The target is the bacterial flagellar protein FliJ: MKKFKFKLEKLENSKQHFKRQKALKLAEKIRLLESEKLKLKKLQVVETNLLVEMKSKKVFHAAEMLNYRGYLDQVGRSVKAQEKRLANAVNEVDRARAALKKVSREKKILEKLHEKKHREYVDAFNREDQKFIDELATQRKARVKWQLQTV

The starting nanobody, numbered sequentially along its chain: QVQLVESGGGLVQAGGSLRLSCAASRRPPFLQVRAWFRQAPGKEREFVAKINLKDGSTTYGDSVKGRFTISRDNAEYLVYLQMDSLKPEDTAVYYCAAAIVDYDSDSESDFDYWGQGTQVTVSS

Predicted structure:
């Protein structure tokens, strides 16, 4: 009786490796996303502080007002740029999650095929074993029959 | 609109000293960090030093620790880089940078404003 061998074992091992790689990539992208969220929060605090400073003044000279509008514009541009970086980080997490999901699905399909082939092997082994047992029983009956005829 | 201008670059012998200056064209109250980066030909831009304008704390890249000193004048809009014990490996274009927020990072992506750079060449 041949030993069990799954013909797609090399592909199955490759999919396990890729799943691990995709999980590590996803974890990296999530860490980077959290960093970008924190950066945006810090920038928004700066923007808010400028707005509070403007509102706390009871009297504004025209030149002073123009300066603060300029500051808000500059900080606002930085907030918008960071929002774009955050959106890109979200997209990177989504892509990494989708890649992990795809490989995990492929790996599961191969695992089910492996289980099916192993069951088929075990069933074939059991049929071979039963045929052997049956053959021994037949030989014993023939042998007992022969012994009864010679006496 | 913040504009940064570097000065003080030039040619110096190994073991020598040089002081770079960075002037800001405007004095916006929202900047928290000033920094120096450098870029040698064919290499990526490298963090050199930064100073937090709020508390005066400084951070240095490993390759320049103990040799370079970042400082500022009391007006917070002039920043200096004192470079001592210079090596040929310090040859690069040096850039002044500024950031709205101190992210506690030495990444160039954390800096919002950049100067045009000044060449420093250290001869062996």
């Amino acid at each position: 009786m041949k030993k069990f061998k799954f013909k797609l074992e090399k592909l199955e091992n490759s999919k396990q490796h890729f799943k691990r790689q995709k999980a590590l990539k996803l974890a990296e992208k999530i860490r980077l996303l959290e960093s970008e969220k924190l950066k945006l929060k810090k920038l928004q605090v700066v923007e808010t502080n400028l707005l509070v400073e403007m509102k706390s003044k009871k009297v504004f000279h025209a030149a002073e007002m123009l300066n603060y509008r300029g500051y808000l514009d500059q900080v606002g541009r930085s907030v918008k740029a960071q929002e774009k970086r955050l959106a890109n980080a979200v997209n990177e997490v989504d892509r990494a999650r989708a890649a992990l999901k795809k490989v995990s699905r492929e790996k599961k399909i191969l695992e089910k095929l492996h289980e099916k082939k192993h069951r088929e092997y075990v069933d074939a082994f059991n049929r071979e074993d039963q045929k052997f047992i049956d053959e021994l029983a037949t030989q014993r009956k023939a042998r007992v029959k022969w012994q009864l005829q010679t006496v | 609109q913040v504009q940064l201008v570097e000065s003080g670059g030039g040619l110096v012998q190994a073991g020598g000293s040089l002081r770079l200056s960075c002037a800001a064209s405007r004095r916006p109250p929202f900047l928290q960090v000033r920094a120096w980066f450098r870029q040698a030909p064919g290499k990526e831009r490298e963090f050199v030093a930064k100073i937090n304008l709020k508390d005066g704390s400084t951070t240095y890249g490993d390759s320049v620790k103990g040799r370079f000193t970042i400082s500022r004048d009391n007006a917070e809009y002039l920043v200096y880089l004192q470079m001592d014990s210079l090596k040929p490996e310090d040859t690069a274009v040096y850039y002044c940078a500024a950031a709205i927020v101190d992210y506690d990072s030495d990444s160039e992506s954390d800096f919002d404003y950049w100067g045009q750079g000044t060449q420093v060449t250290v001869s062996s």

Every structure and outcome here is computed, and none is measured.

In which direction do the nanobody swaps P29F and F111Y push predicted binding?

Downward. P29 in CDR1 rests against target Y71, while F111 in CDR3 has no lasting partner. With both replaced, the nanobody cannot be placed reliably, so contacts cannot show which swap is responsible. The starting design remains the current lead.

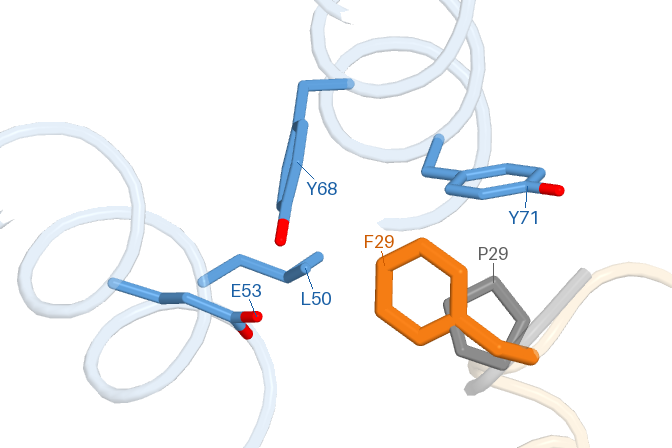
P29F near target L50, E53, Y68 and Y71, with the old side chain gray, the new one orange and target residues blue. Throughout, dashed lines are the polar contacts of just the one model drawn; the text follows the consensus of the predictions, so the two can differ.

Does predicted binding rise after I100W and V101K?

No, it falls. In CDR3, I100 meets target L43, V46 and V75, and V101 lies against target K42 and L43. The variant's placement is uncertain, but tryptophan may be too bulky for this hydrophobic patch, and lysine may repel K42. Both swaps are dropped.

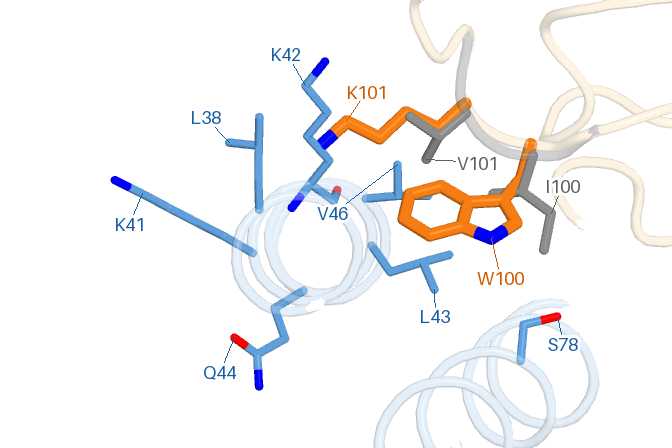
I100W and V101K laid onto the earlier pose, near target K42, L43 and V46.

Do F30L and D102E do anything to predicted binding?

Yes, they weaken it. The F30 ring in CDR1 touches target Y71, Q74 and V75, whereas D102 in CDR3 only grazes target K42. Losing the ring is a plausible cause, though the variant gives no dependable pose to check. The current lead stays.

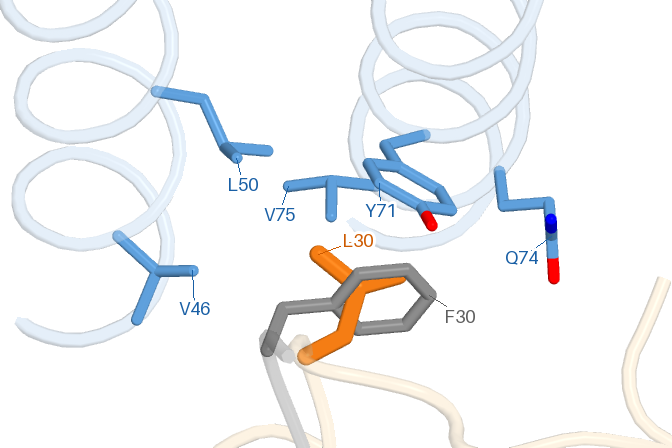
F30L laid onto the earlier pose, near target Y71, Q74 and V75.

Which way do I100F and D106N move predicted binding?

Sharply upward, and both are carried forward. F100 keeps isoleucine's contacts with target V46 and V75, though not L43, while position 106 has no steady partner before or after. Elsewhere, framework V2 reaches target Y71, binder R26 hydrogen-bonds to target N67, and binder F30 leaves its original patch. The flat ring may seat the nanobody differently, but its effect cannot be separated from removing the charge at 106.

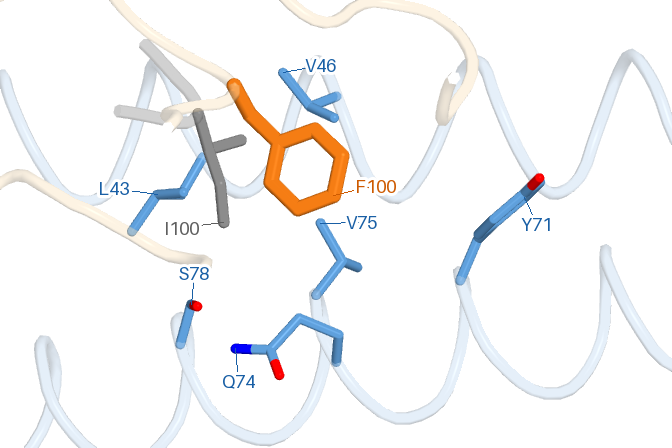
I100F among target L43, V46, Y71 and V75.

Is binding expected to rise after S105D and Y113F?

Yes, it rises, and this becomes the current lead. In CDR3, aspartate 105 turns serine's hydrogen bond with target K39 into a salt bridge. F113, lacking tyrosine's hydroxyl, touches target Y71 as well as Q74. Either could help. CDR1 also adjusts: R27 and L31 engage target Y71 as P28 withdraws, F30 trades target N49 for Y68, and R26 loses its hydrogen bond.

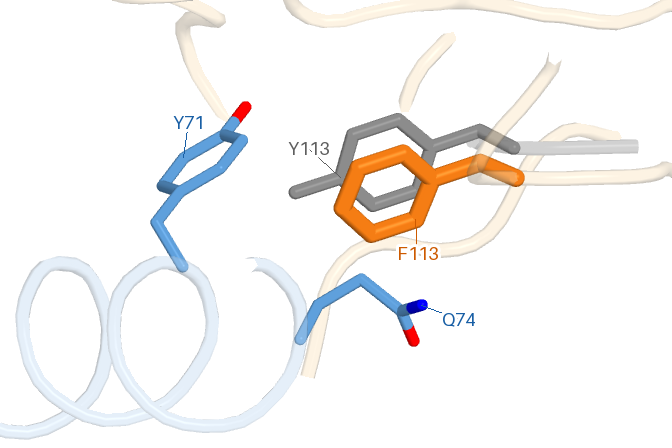
Y113F beside target Y71 and Q74.

Do F30Y and N106Y affect modelled binding at all?

Yes, they weaken it greatly, and neither is kept. Binder F30 now nestles among target L50, E53 and Y68, while N106 has no regular contact. An added hydroxyl might fit poorly at 30, but the variant has no trustworthy pose, and the larger residue at 106 could also matter.

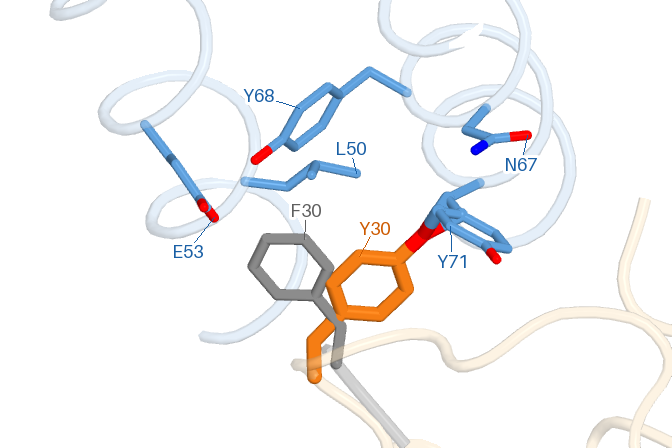
F30Y near target L50, E53 and Y68.

In which direction do R26M and F113N push predicted binding?

Steeply downward, so the current lead stands. R26 in CDR1 leans on target N67, which methionine hardly reaches. Asparagine at 113 loses the ring's contact with target Y71 and only brushes Q74. Looser packing at both sites probably contributes.

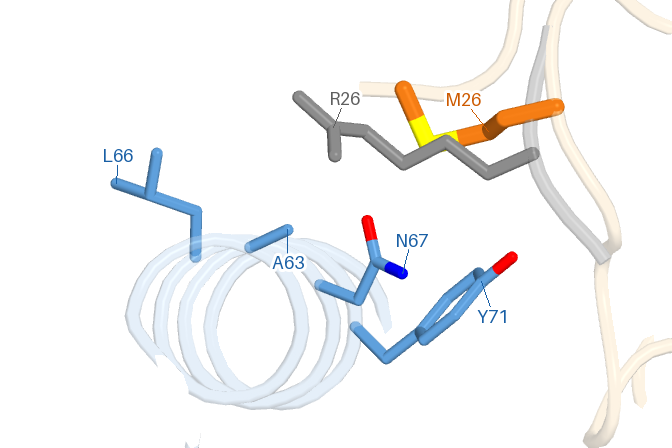
R26M near target A63, L66 and N67.

Does computed binding rise after D112P and F113K?

No, it falls, and the pair is discarded. D112 in CDR3 makes a backbone hydrogen bond to target Q74 and also bonds to S78. Proline, with neither a backbone NH nor a polar side chain, keeps neither bond. K113 still meets target Q74 but misses Y71, and binder R26 slips off target N67.

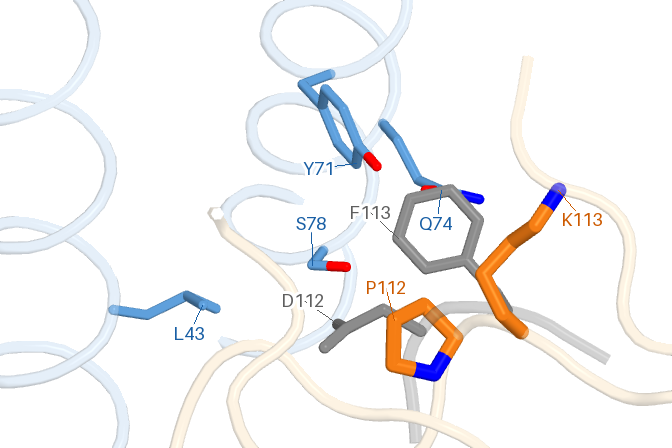
D112P and F113K beside target Y71, Q74 and S78.

Do F100V and D105W make any difference to predicted binding?

Yes, they weaken it severely. In the current lead, F100 spans target L43, V46, Y71, Q74 and V75, and D105 pairs with target K39. Valine likely covers too little of that surface, and tryptophan cannot form a salt bridge, although the variant's actual contacts are unresolved. Neither swap stays.

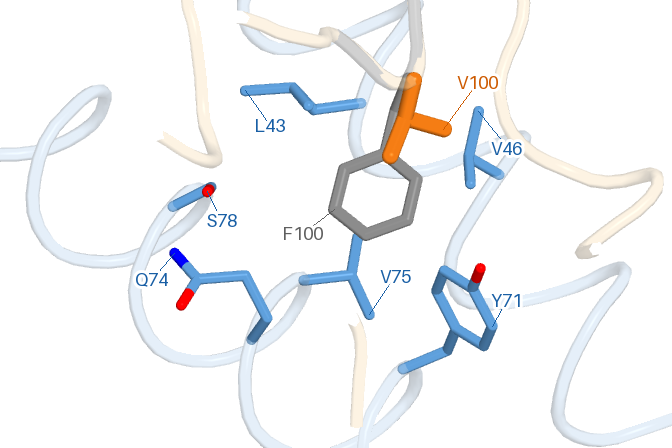
F100V laid onto the earlier pose, among target L43, V46, Y71 and V75.

Where do D112E and F113Y take modelled binding?

Downward, leaving the current lead in place. The longer E112 still hydrogen-bonds to target S78 but loses the backbone bond to Q74. Tyrosine at 113 keeps target Q74 and gives up Y71, echoing the earlier round at this position. Binder R27 and L31 also release Y71. Renewed contacts from binder R26 to target N67 and binder P28 to Y71 apparently fail to compensate.

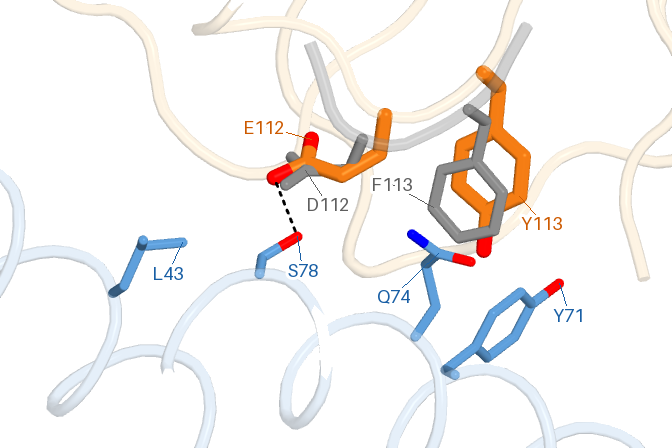
D112E and F113Y beside target Y71, Q74 and S78.

Does predicted binding climb after P28L and F30R?

No, it drops, and both are set aside. Either residue at 28 merely skims target Y71. R30 keeps target L50, reaches Y71 and forms a salt bridge with E53, but loses Y68. Binder R26 regains its hydrogen bond to target N67, while binder R27 and L31 part from Y71. The new charge pair seems not to repay those losses.

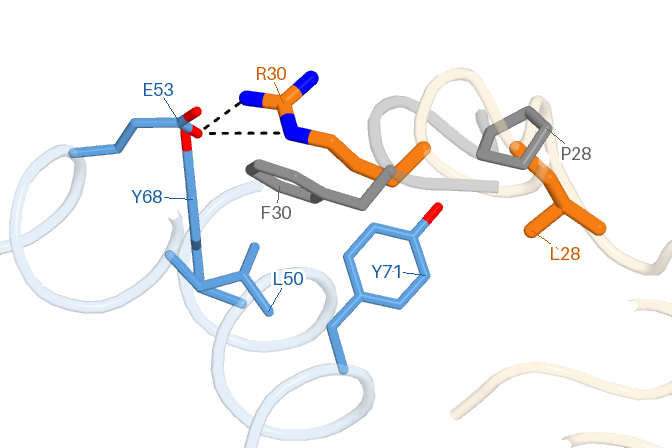
P28L and F30R near target L50, E53, Y68 and Y71.

Do Y103F and S109G do anything to computed binding?

Yes, they weaken it considerably, so neither is retained. In CDR3, F103 still lies along target K39 and K42 but lacks the hydroxyl that bonds to the K39 backbone. Glycine at 109 nearly loses serine's contact with target R85. Both small deletions may contribute.

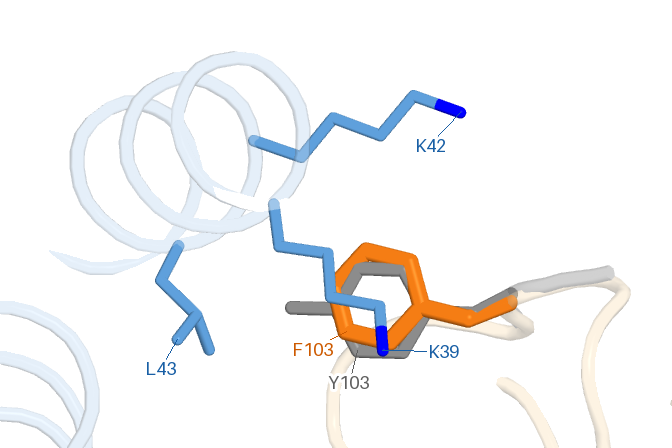
Y103F beside target K39, K42 and L43.

In which direction do P28T and D110N push predicted binding?

Upward, making this the current lead. T28, like proline, scarcely meets target Y71. In CDR3, N110 replaces a salt bridge to target K39 with a hydrogen bond, and binder S109 gains a backbone hydrogen bond to target R85. With binder D105 already paired to K39, a second negative charge may be dispensable, but the contacts do not fully explain the gain.

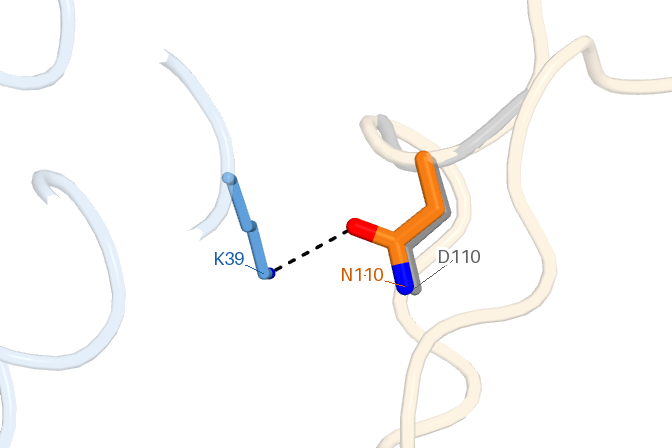
D110N beside target K39.

Is binding predicted to rise after F100Y and Y103F?

No, it falls a long way, and both are rejected. This round adds a hydroxyl by the hydrophobic target residues L43, V46 and V75 and removes the one bonded to the backbone of target K39. Either could be costly, though no reliable arrangement emerges to show how.

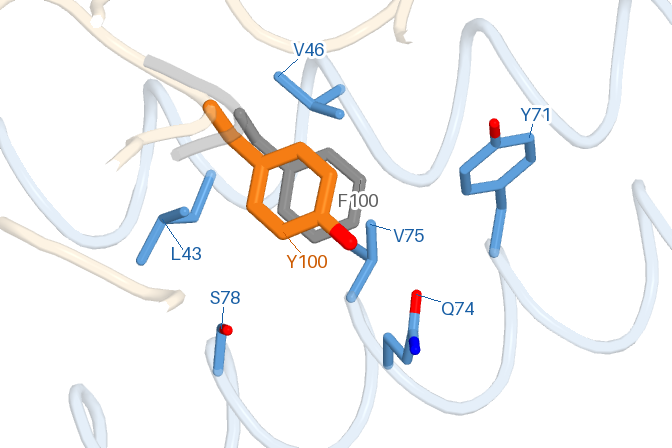
F100Y among target L43, V46, Y71 and V75.

Do P29S and D105I change modelled binding at all?

Yes, they weaken it sharply, and the current lead holds. Serine at 29 loses proline's contact with target Y71 and may loosen CDR1. Uncharged I105 forfeits the salt bridge to target K39 and finds no steady replacement. Binder S109 also separates from target R85.

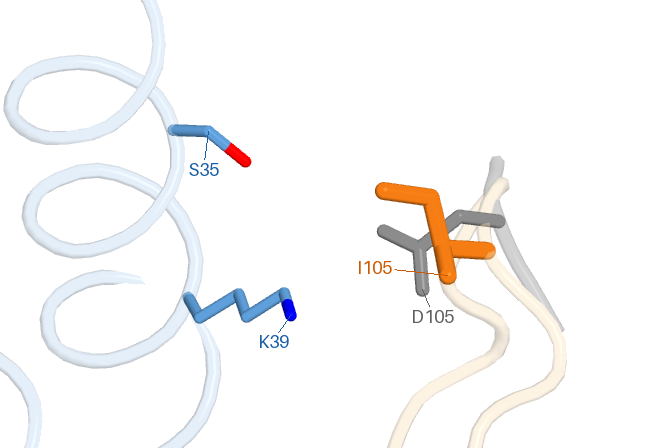
D105I near target S35 and K39.

Which way do Y103R and S109Y send predicted binding?

Far downward, so neither is adopted. Y103 lies against target K39 and K42, and S109 engages target R85. Arginine may be repelled by the lysines, and tyrosine may crowd R85, but the variant's position is too uncertain to confirm either idea.

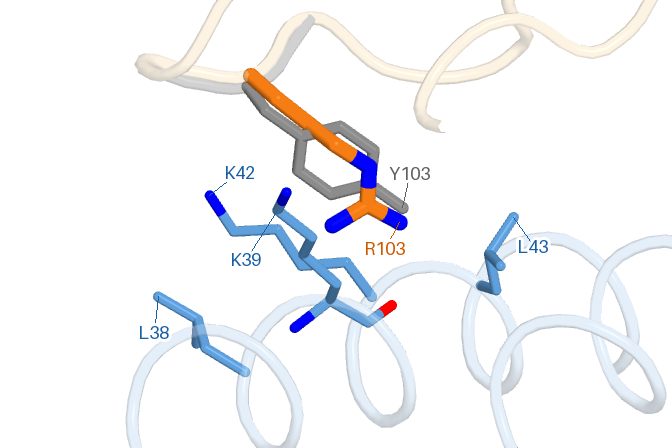
Y103R laid onto the earlier pose, near target K39 and K42.

Which design comes out best overall?

The one carrying P28T, I100F, S105D, D106N, D110N and Y113F. It is predicted to bind far better than the start, with moderate confidence in its modelled interface.

Its sequence is: QVQLVESGGGLVQAGGSLRLSCAASRRTPFLQVRAWFRQAPGKEREFVAKINLKDGSTTYGDSVKGRFTISRDNAEYLVYLQMDSLKPEDTAVYYCAAAFVDYDDNSESNFDFWGQGTQVTVSS

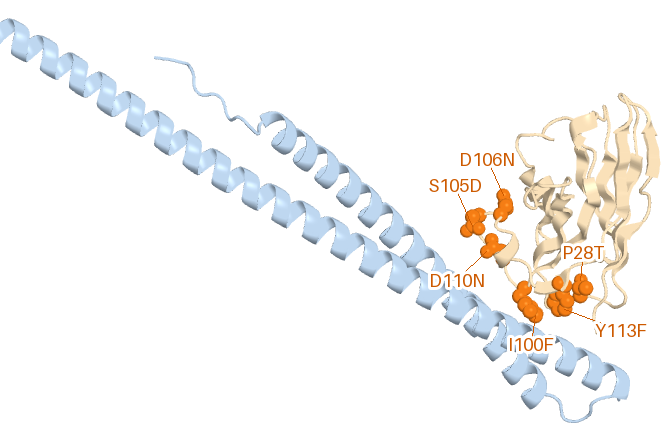
The final complex, with FliJ pale blue, the nanobody pale orange and side chains that differ from the start as orange spheres.

What does FliJ want from a binder?

Since the swaps come in pairs, preferences at single positions are inferences. The predictions favor phenylalanine at binder positions 100, 30 and 113, facing target L43, V46 and V75, target L50 and Y68, and target Q74, respectively. All three rings also meet target Y71, as do binder V2, R27, P29 and L31.

Around this core, they favor well-placed polar groups. Target K39 takes a tyrosine hydroxyl from binder position 103, a negative charge from 105 and a neutral amide from 110. Binder D112 suits target Q74 and S78, the small binder S109 suits target R85, and the long binder R26 reaches target N67.

The predictions argue against shrinking the core rings, giving them hydroxyls or replacing them with charged residues. They also disfavor replacing binder P29, removing the binder's Y103 hydroxyl or D105 charge, and bringing positive side chains up to target K39 and K42.